# Substitutions in a minibinder against a PadR family regulator

The binder covers a mixed surface on its target, a PadR family transcriptional regulator from Bacillota. Helices present tyrosine rings and a glycine and proline patch, while neighboring strands carry positively charged side chains. All structures and changes in binding described here are computed, not measured.

Target sequence: MQKEDYIVMILLRLLTVKDLYGYEMMEKLEILSNEYFKLKAGTLYPILHNMEELELIESYEEKADNGRMRKYYCIKNKGRKALKEKKSQWDKYVLMINNIVEGEIIYDN

Starting binder, 88 residues: MTKEEAIEKVKKAGSSEEMLKILKEADAPESLYPRIIGRAIETGDEALEGLAEKVDEKAEELDPDEFDENEEAVFAAAIAEYLEEKNQ

Predicted complex (target, then binder):
Amino acid sequence: MQKEDYIVMILLRLLTVKDLYGYEMMEKLEILSNEYFKLKAGTLYPILHNMEELELIESYEEKADNGRMRKYYCIKNKGRKALKEKKSQWDKYVLMINNIVEGEIIYDN
Amino acid sequence: MTKEEAIEKVKKAGSSEEMLKILKEADAPESLYPRIIGRAIETGDEALEGLAEKVDEKAEELDPDEFDENEEAVFAAAIAEYLEEKNQ
Repeated sequence: MQKEDYIVMILLRLLTVKDLYGYEMMEKLEILSNEYFKLKAGTLYPILHNMEELELIESYEEKADNGRMRKYYCIKNKGRKALKEKKSQWDKYVLMINNIVEGEIIYDN
Repeated sequence: MTKEEAIEKVKKAGSSEEMLKILKEADAPESLYPRIIGRAIETGDEALEGLAEKVDEKAEELDPDEFDENEEAVFAAAIAEYLEEKNQ
């Protein structure tokens, strides 16, 4: 499973809870991962763009009380399907890794 | 070159050098930033990390609402600065 695959899975999961804007996603990811993930705008926004192009998510703008625009993202049905598939792939990957790390290893000559 | 021409070239680009050339020749290179970085991430190519770092630096000068309103300006400034450094 590649690095992007689990990042996309996590972002899709966050969006199943509610619609979020980009900086909200950065903040929630950092908090929920205990600062393991510190994705910044230079990388996050390209990932979101790719997710939009694949029709996993869509965006809309909402004007805040201060007159500024915020770009929110919401998960689409194709994104929900992709989340389920990525979770299944992740579970298989974790099982494979754990079998090697926790299992008995014997080398032959 | 036009935005549409540049988008098609990015989809076919096989290297960071090709993507940087497209950025240099594009009429509106800031519109290509997400596609170029997204493709580099998708292929596991880390050569364009410096460009993403430039965007991070400029985004940190703004609050989140300022960034959302100025996204393409941030990309344009980061691209211009990055390409200038590569010419040295």

Initially, binder helices 3 and 4 cover target Gly42 and Pro46, while helix 5 meets target Tyr23, Tyr45, Arg68 and Arg70. Each round alters the parent sequence, meaning the best binder so far. Residues belong to the binder unless labeled as the target's.

## Round 1: arginine 35 to serine, isoleucine 41 to glutamine, proline 64 to glutamine

Under these substitutions, predicted affinity goes up sharply. In helix 5, Pro64 only rests against target Tyr23, whereas Gln64 also reaches target Tyr21 and Arg70 and hydrogen-bonds to target Tyr45 and the Gly22 and Tyr23 backbone. The backbones of Ala59 and Leu62 gain bonds to target Tyr23.

In helix 3, Ser35 and Gln41 only graze the target, and the salt bridge to target Glu53 passes from Arg35 to Lys11. The Gln64 amide, both a donor and an acceptor, plausibly drives the gain, although its effect is not isolated. All three substitutions carry forward.

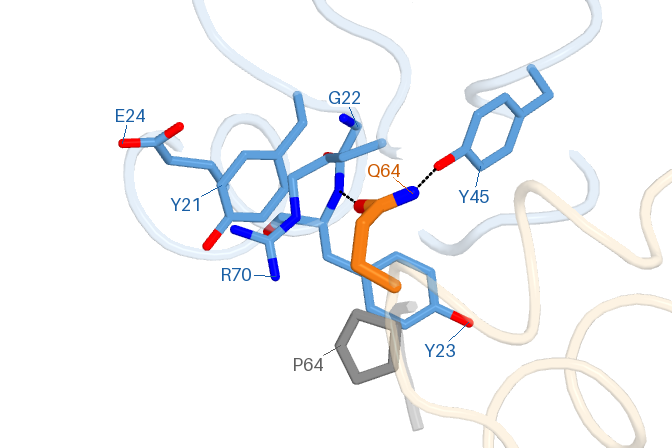
Proline 64 (old side chain, gray) to glutamine (new, orange), with target residues in blue, including Gly22, Tyr23 and Tyr45. Dashes in these pictures mark polar contacts in a single prediction; the description keeps to bonds found in a majority of the models.

## Round 2: proline 34 to valine, isoleucine 37 to methionine, aspartate 68 to glutamate

Carrying these substitutions, the modelled complex appears much less stable than the parent's. Val34 and Met37 keep the helix 3 contacts, but the longer Glu68 leaves target Lys71 for target Tyr21 and the Tyr23 backbone. Ala59 and Leu62 lose their bonds to that tyrosine, suggesting a disturbed network, and the Lys11 salt bridge disappears.

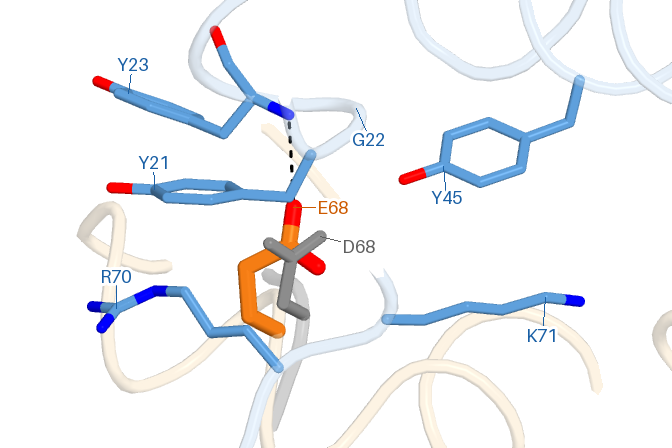
Aspartate 68 to glutamate near target Tyr21, Tyr23 and Lys71, with the old binder laid onto the new pose.

## Round 3: serine 35 to threonine, valine 55 to threonine, phenylalanine 67 to tryptophan

The prediction flags a large drop in affinity. The variant has no reliable placement, so its contacts are unknown. In the parent, Phe67 lies against target Tyr23 and Tyr45, where tryptophan may be too bulky, and Val55 covers target Gly42, where a hydroxyl may lack a partner.

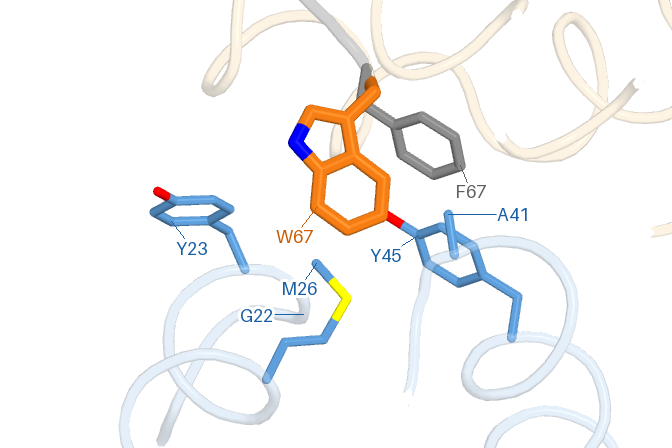
Phenylalanine 67 to tryptophan, with target Tyr23 and Tyr45.

## Round 4: lysine 11 to alanine, tyrosine 33 to phenylalanine, glutamate 66 to alanine

After these substitutions, computed affinity is far lower, and the binding geometry is uncertain. Phenylalanine lacks the hydroxyl that probably links Tyr33 to the target Gly42 backbone, and Ala11 cannot pair with target Glu53. Either loss could matter more than that of Glu66, which only brushes target Arg68.

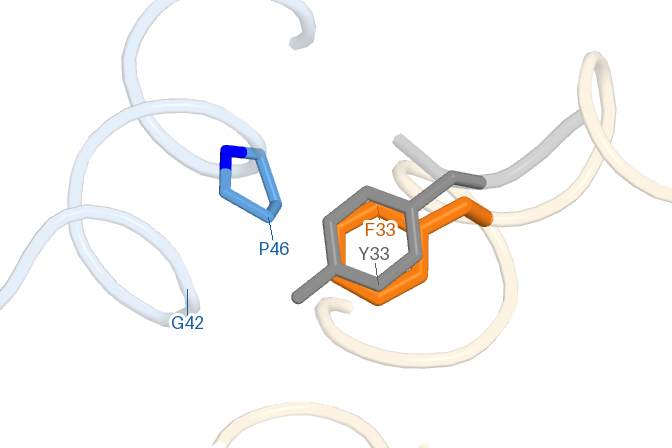
Tyrosine 33 to phenylalanine, with target Gly42 and Pro46.

## Round 5: tyrosine 33 to histidine, alanine 59 to glycine, glutamate 71 to aspartate

With these substitutions, the binder's predicted hold loosens greatly. No dependable arrangement emerges. Histidine may be too short to reproduce the Tyr33 bond to target Gly42, and glycine may destabilize helix 4 where its backbone meets target Tyr23.

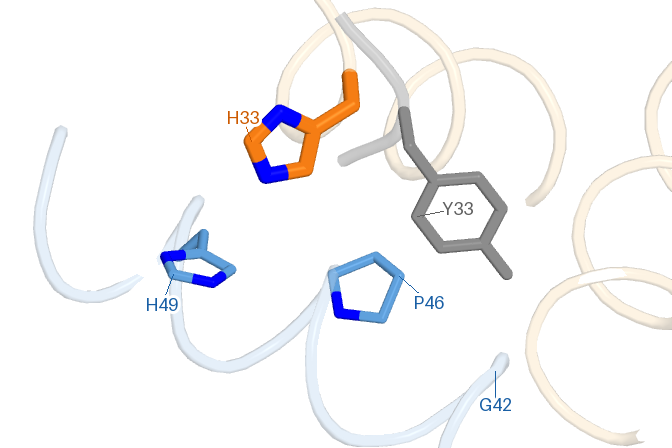
Tyrosine 33 to histidine, with target Gly42, Pro46 and His49.

## Round 6: aspartate 63 to tryptophan, aspartate 65 to tryptophan, phenylalanine 75 to arginine

Under these substitutions, expected affinity goes down steeply, and the binder cannot be placed with confidence. Positions 63 and 75 are peripheral in the parent, but Asp65 forms a salt bridge with target Arg70. Removing acids and adding arginine probably suits the basic strands poorly.

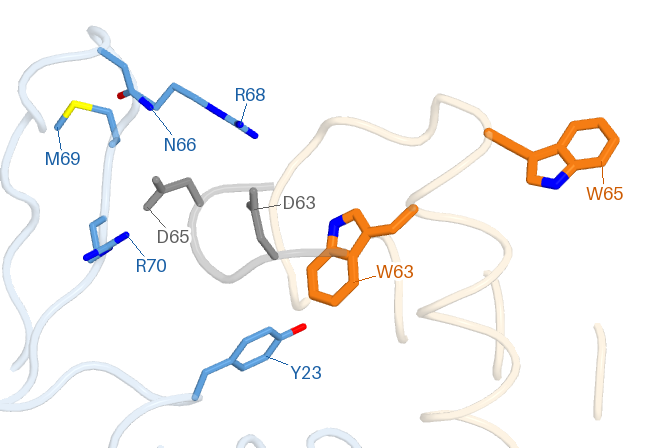
Aspartates 63 and 65 to tryptophan near target Arg68 and Arg70, with the variant laid onto the parent's pose.

## Round 7: threonine 2 to serine, glutamine 64 to proline, aspartate 68 to asparagine

Carrying these substitutions, the complex is predicted to be far less stable than the parent's. Position 2 makes no lasting contact, and Asn68 shifts a hydrogen bond from the backbone of target Lys71 to that of target Met69. Pro64 loses all the glutamine's hydrogen bonds, and Leu62 releases target Tyr23, supporting a central role for Gln64.

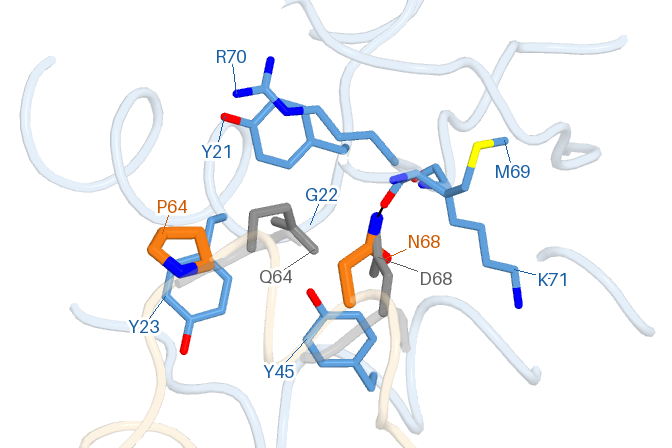
Glutamine 64 to proline and aspartate 68 to asparagine, with target Tyr23, Met69 and Lys71.

## Round 8: glutamate 60 to aspartate, aspartate 63 to glutamate, glutamate 69 to serine

Predicted affinity registers a steep fall. Asp60 preserves the salt bridge to target Lys40, but neutral Ser69 loses the one to target Arg68. Although Asp68 gains a bond to target Tyr45, Ala59 and Leu62 lose theirs to target Tyr23, as does Gln64 to target Gly22. Modest substitutions thus seem able to unsettle neighboring contacts.

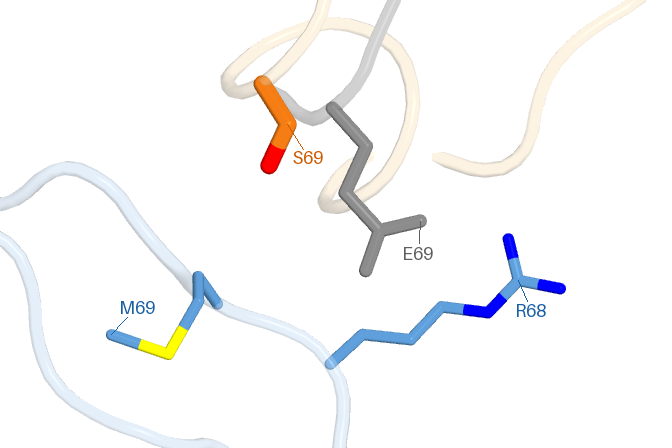
Glutamate 69 to serine, with target Arg68 and Met69.

## Round 9: alanine 52 to asparagine, glutamate 60 to asparagine, glutamate 71 to aspartate

After these substitutions, modelled affinity is much lower, with no trustworthy pose. In the parent, Ala52 of helix 4 sits against target Gly42, where a larger polar group may not fit. Asn60 also gives up the charge that pairs with target Lys40.

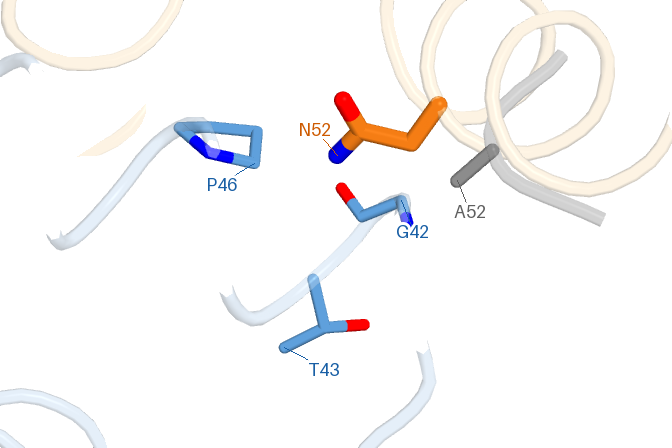
Alanine 52 to asparagine, with target Gly42, Thr43 and Pro46.

## Round 10: serine 35 to leucine, aspartate 56 to leucine, aspartate 68 to glycine

With these substitutions, the computed hold loosens markedly, and the new contacts are unresolved. The parent's Asp56 and Asp68 hydrogen-bond to the target backbone at Gly42 and Lys71, respectively. Neither leucine nor glycine offers a side-chain acceptor, which may explain the decline.

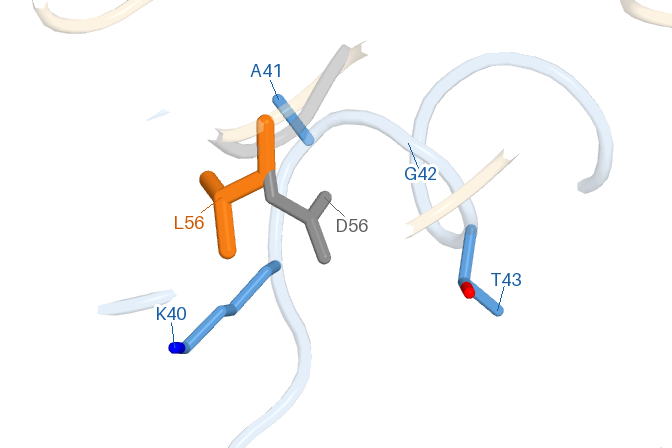
Aspartate 56 to leucine near target Lys40 and Gly42, with the variant laid onto the parent's pose.

## Round 11: isoleucine 37 to aspartate, aspartate 63 to lysine, glutamate 69 to glycine

Under these substitutions, predicted affinity goes down substantially. Asp37 still meets target Pro46, but placing a charge against that nonpolar ring is probably costly. Lys63 makes no stable contact, and Gly69 loses the salt bridge to target Arg68. Asp68 replaces Gln64 in bonding to the target backbone at Gly22 and Tyr23.

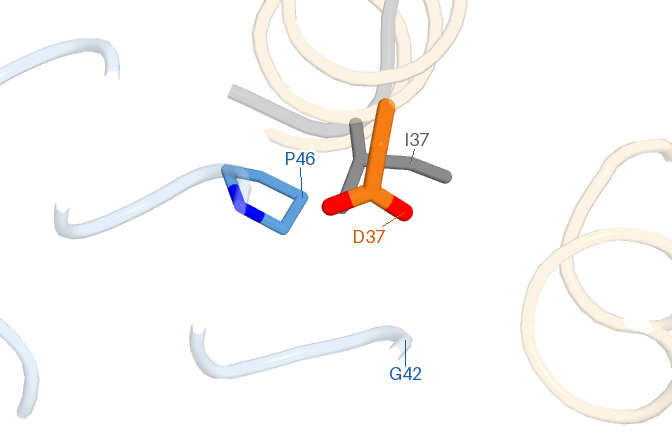
Isoleucine 37 to aspartate, with target Gly42 and Pro46.

## Round 12: lysine 11 to arginine, glutamine 41 to glutamate, aspartate 65 to glutamate

Carrying these substitutions, the modelled complex appears more stable than the parent's. Arg11 in helix 1 keeps the salt bridge to target Glu53, and Glu41 only skims target Lys3 and Glu4. Glu65 retains its bridge to target Arg70 and extends its packing from target Arg68 to target Ala64 and Arg70. Its extra methylene may improve the fit, though the credit cannot be separated. This variant becomes the parent sequence.

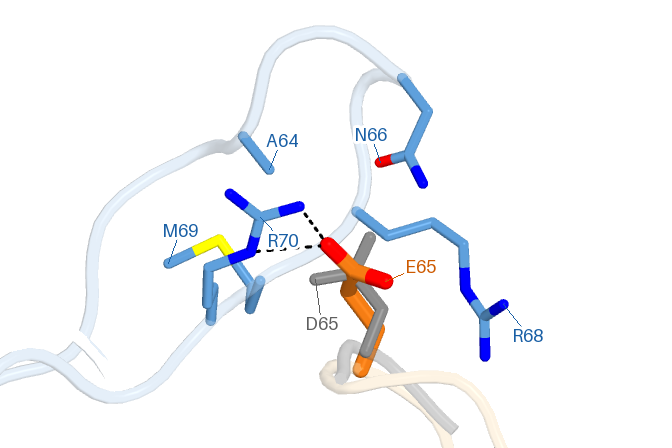
Aspartate 65 to glutamate, with target Ala64, Arg68 and Arg70.

## Round 13: proline 34 to lysine, glutamate 60 to methionine, glutamate 69 to arginine

The prediction signals a large loss of affinity. Lys34 lies against target Pro46 and His49 as proline does, and Met60 gives up only a marginal contact. Arg69 loses the salt bridge to target Arg68 and probably repels it. Gln64 also loses its bond to target Gly22.

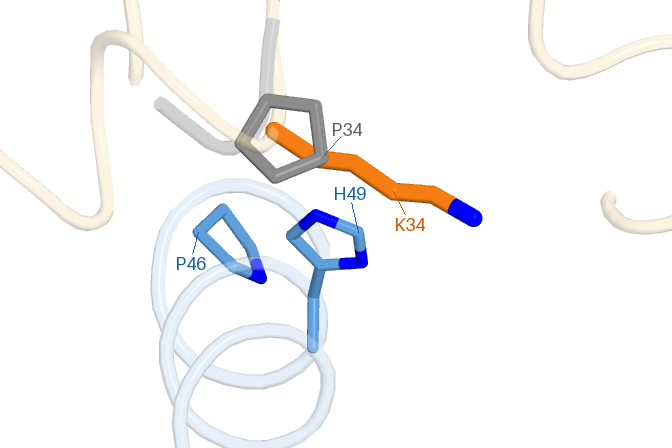
Proline 34 to lysine, with target Pro46 and His49.

## Round 14: proline 34 to isoleucine, glutamate 65 to aspartate, glutamate 69 to arginine

After these substitutions, expected affinity is far lower, and the binder's position is unclear. Asp65 is tolerated in earlier parents, so the likelier causes are the charge reversal facing target Arg68 or the loss of Pro34 beside target Pro46.

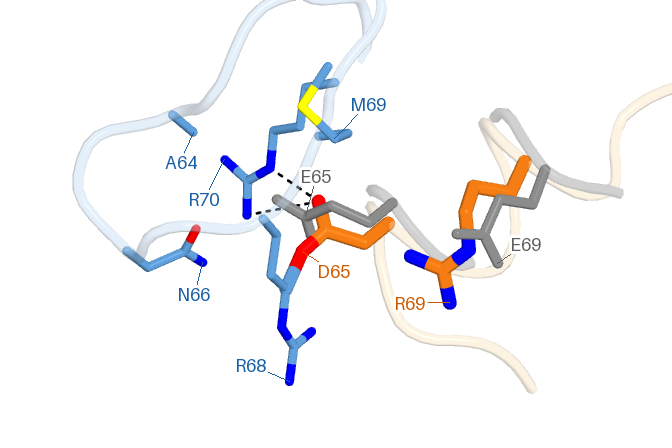
Glutamate 65 to aspartate and glutamate 69 to arginine, with target Arg68 and Arg70.

## Round 15: arginine 11 to methionine, glutamate 66 to arginine, glutamate 71 to tyrosine

With these substitutions, the predicted hold loosens severely, leaving no well-defined complex. Methionine cannot form the salt bridge to target Glu53. Glu66 and Glu71 make little direct contact in the parent, but replacing them may weaken the attraction between helix 5 and the basic strands.

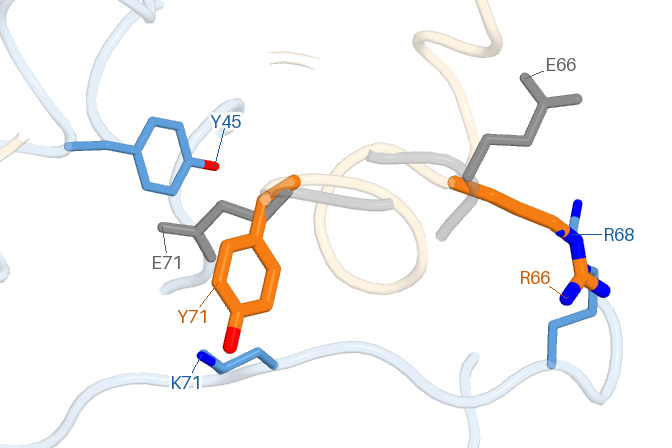
Glutamate 71 to tyrosine and glutamate 66 to arginine near target Tyr45, Arg68 and Lys71, overlaid on the parent's pose.

## Round 16: alanine 59 to leucine, glutamine 64 to phenylalanine, glutamate 71 to aspartate

Under these substitutions, computed affinity goes down sharply, and contacts cannot be assigned. Phenylalanine lacks the amide that suits Gln64 to the polar groups around target Tyr23, and Leu59 may crowd the same site.

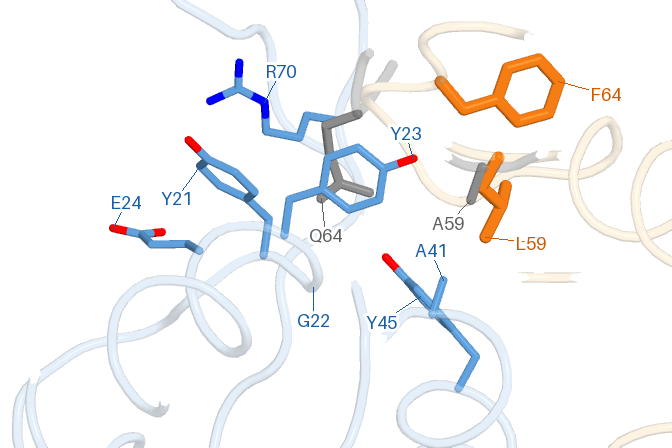
Glutamine 64 to phenylalanine and alanine 59 to leucine near target Tyr23 and Tyr45, overlaid on the parent's pose.

## Round 17: glutamine 64 to asparagine, phenylalanine 67 to leucine, glutamate 69 to alanine

Carrying these substitutions, the modelled complex appears far less stable than the parent's, and its geometry is doubtful. Asn64 keeps an amide but may fall short of the target backbone. Leu67 removes the ring beside target Tyr23 and Tyr45, and Ala69 cannot pair with target Arg68.

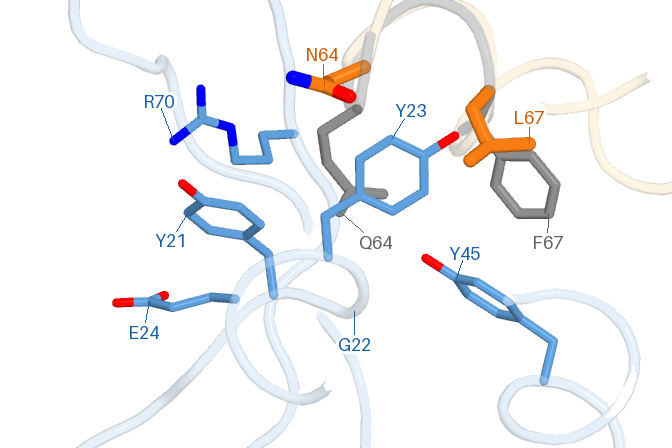
Glutamine 64 to asparagine and phenylalanine 67 to leucine, with target Gly22, Tyr23 and Tyr45.

## The final design and the target's preferences

The best design comes from round 12 and differs from the start by Arg11, Ser35, Glu41, Gln64 and Glu65. Its interface is confidently modelled, and its predicted binding is far stronger.

Final sequence: MTKEEAIEKVRKAGSSEEMLKILKEADAPESLYPSIIGRAEETGDEALEGLAEKVDEKAEELDQEEFDENEEAVFAAAIAEYLEEKNQ

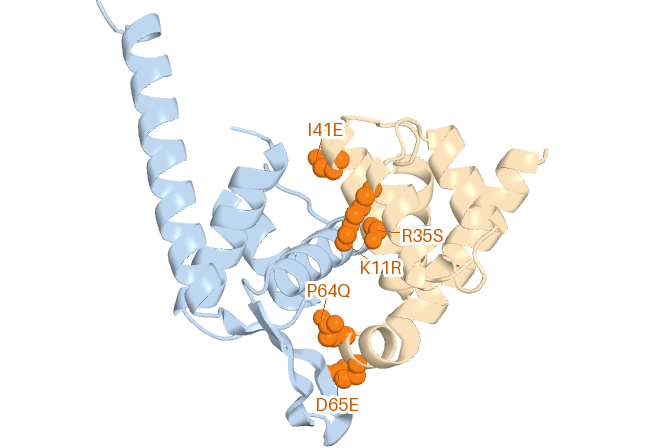
The final complex, with the target pale blue, the binder pale orange and side chains that differ from the start as orange spheres.

Because substitutions come in groups, individual preferences remain inferences. Around target Gly22, Tyr23 and Tyr45, the predictions favor glutamine at 64, phenylalanine at 67 and alanine at 59. Over target Gly42 and Pro46, they favor nonpolar Pro34, Ile37, Ala52 and Val55, with Tyr33 and Asp56 bonding to the target backbone. They also favor complementary charges: glutamates at 65 and 69 for target Arg70 and Arg68, aspartate at 68 beside target Lys71, and a basic residue at 11 for target Glu53.

The predictions disfavor added bulk or polarity over the glycine and proline patch, fewer acids or more positive charge in helix 5, and substitutions that disturb the hydrogen bonds around target Tyr23.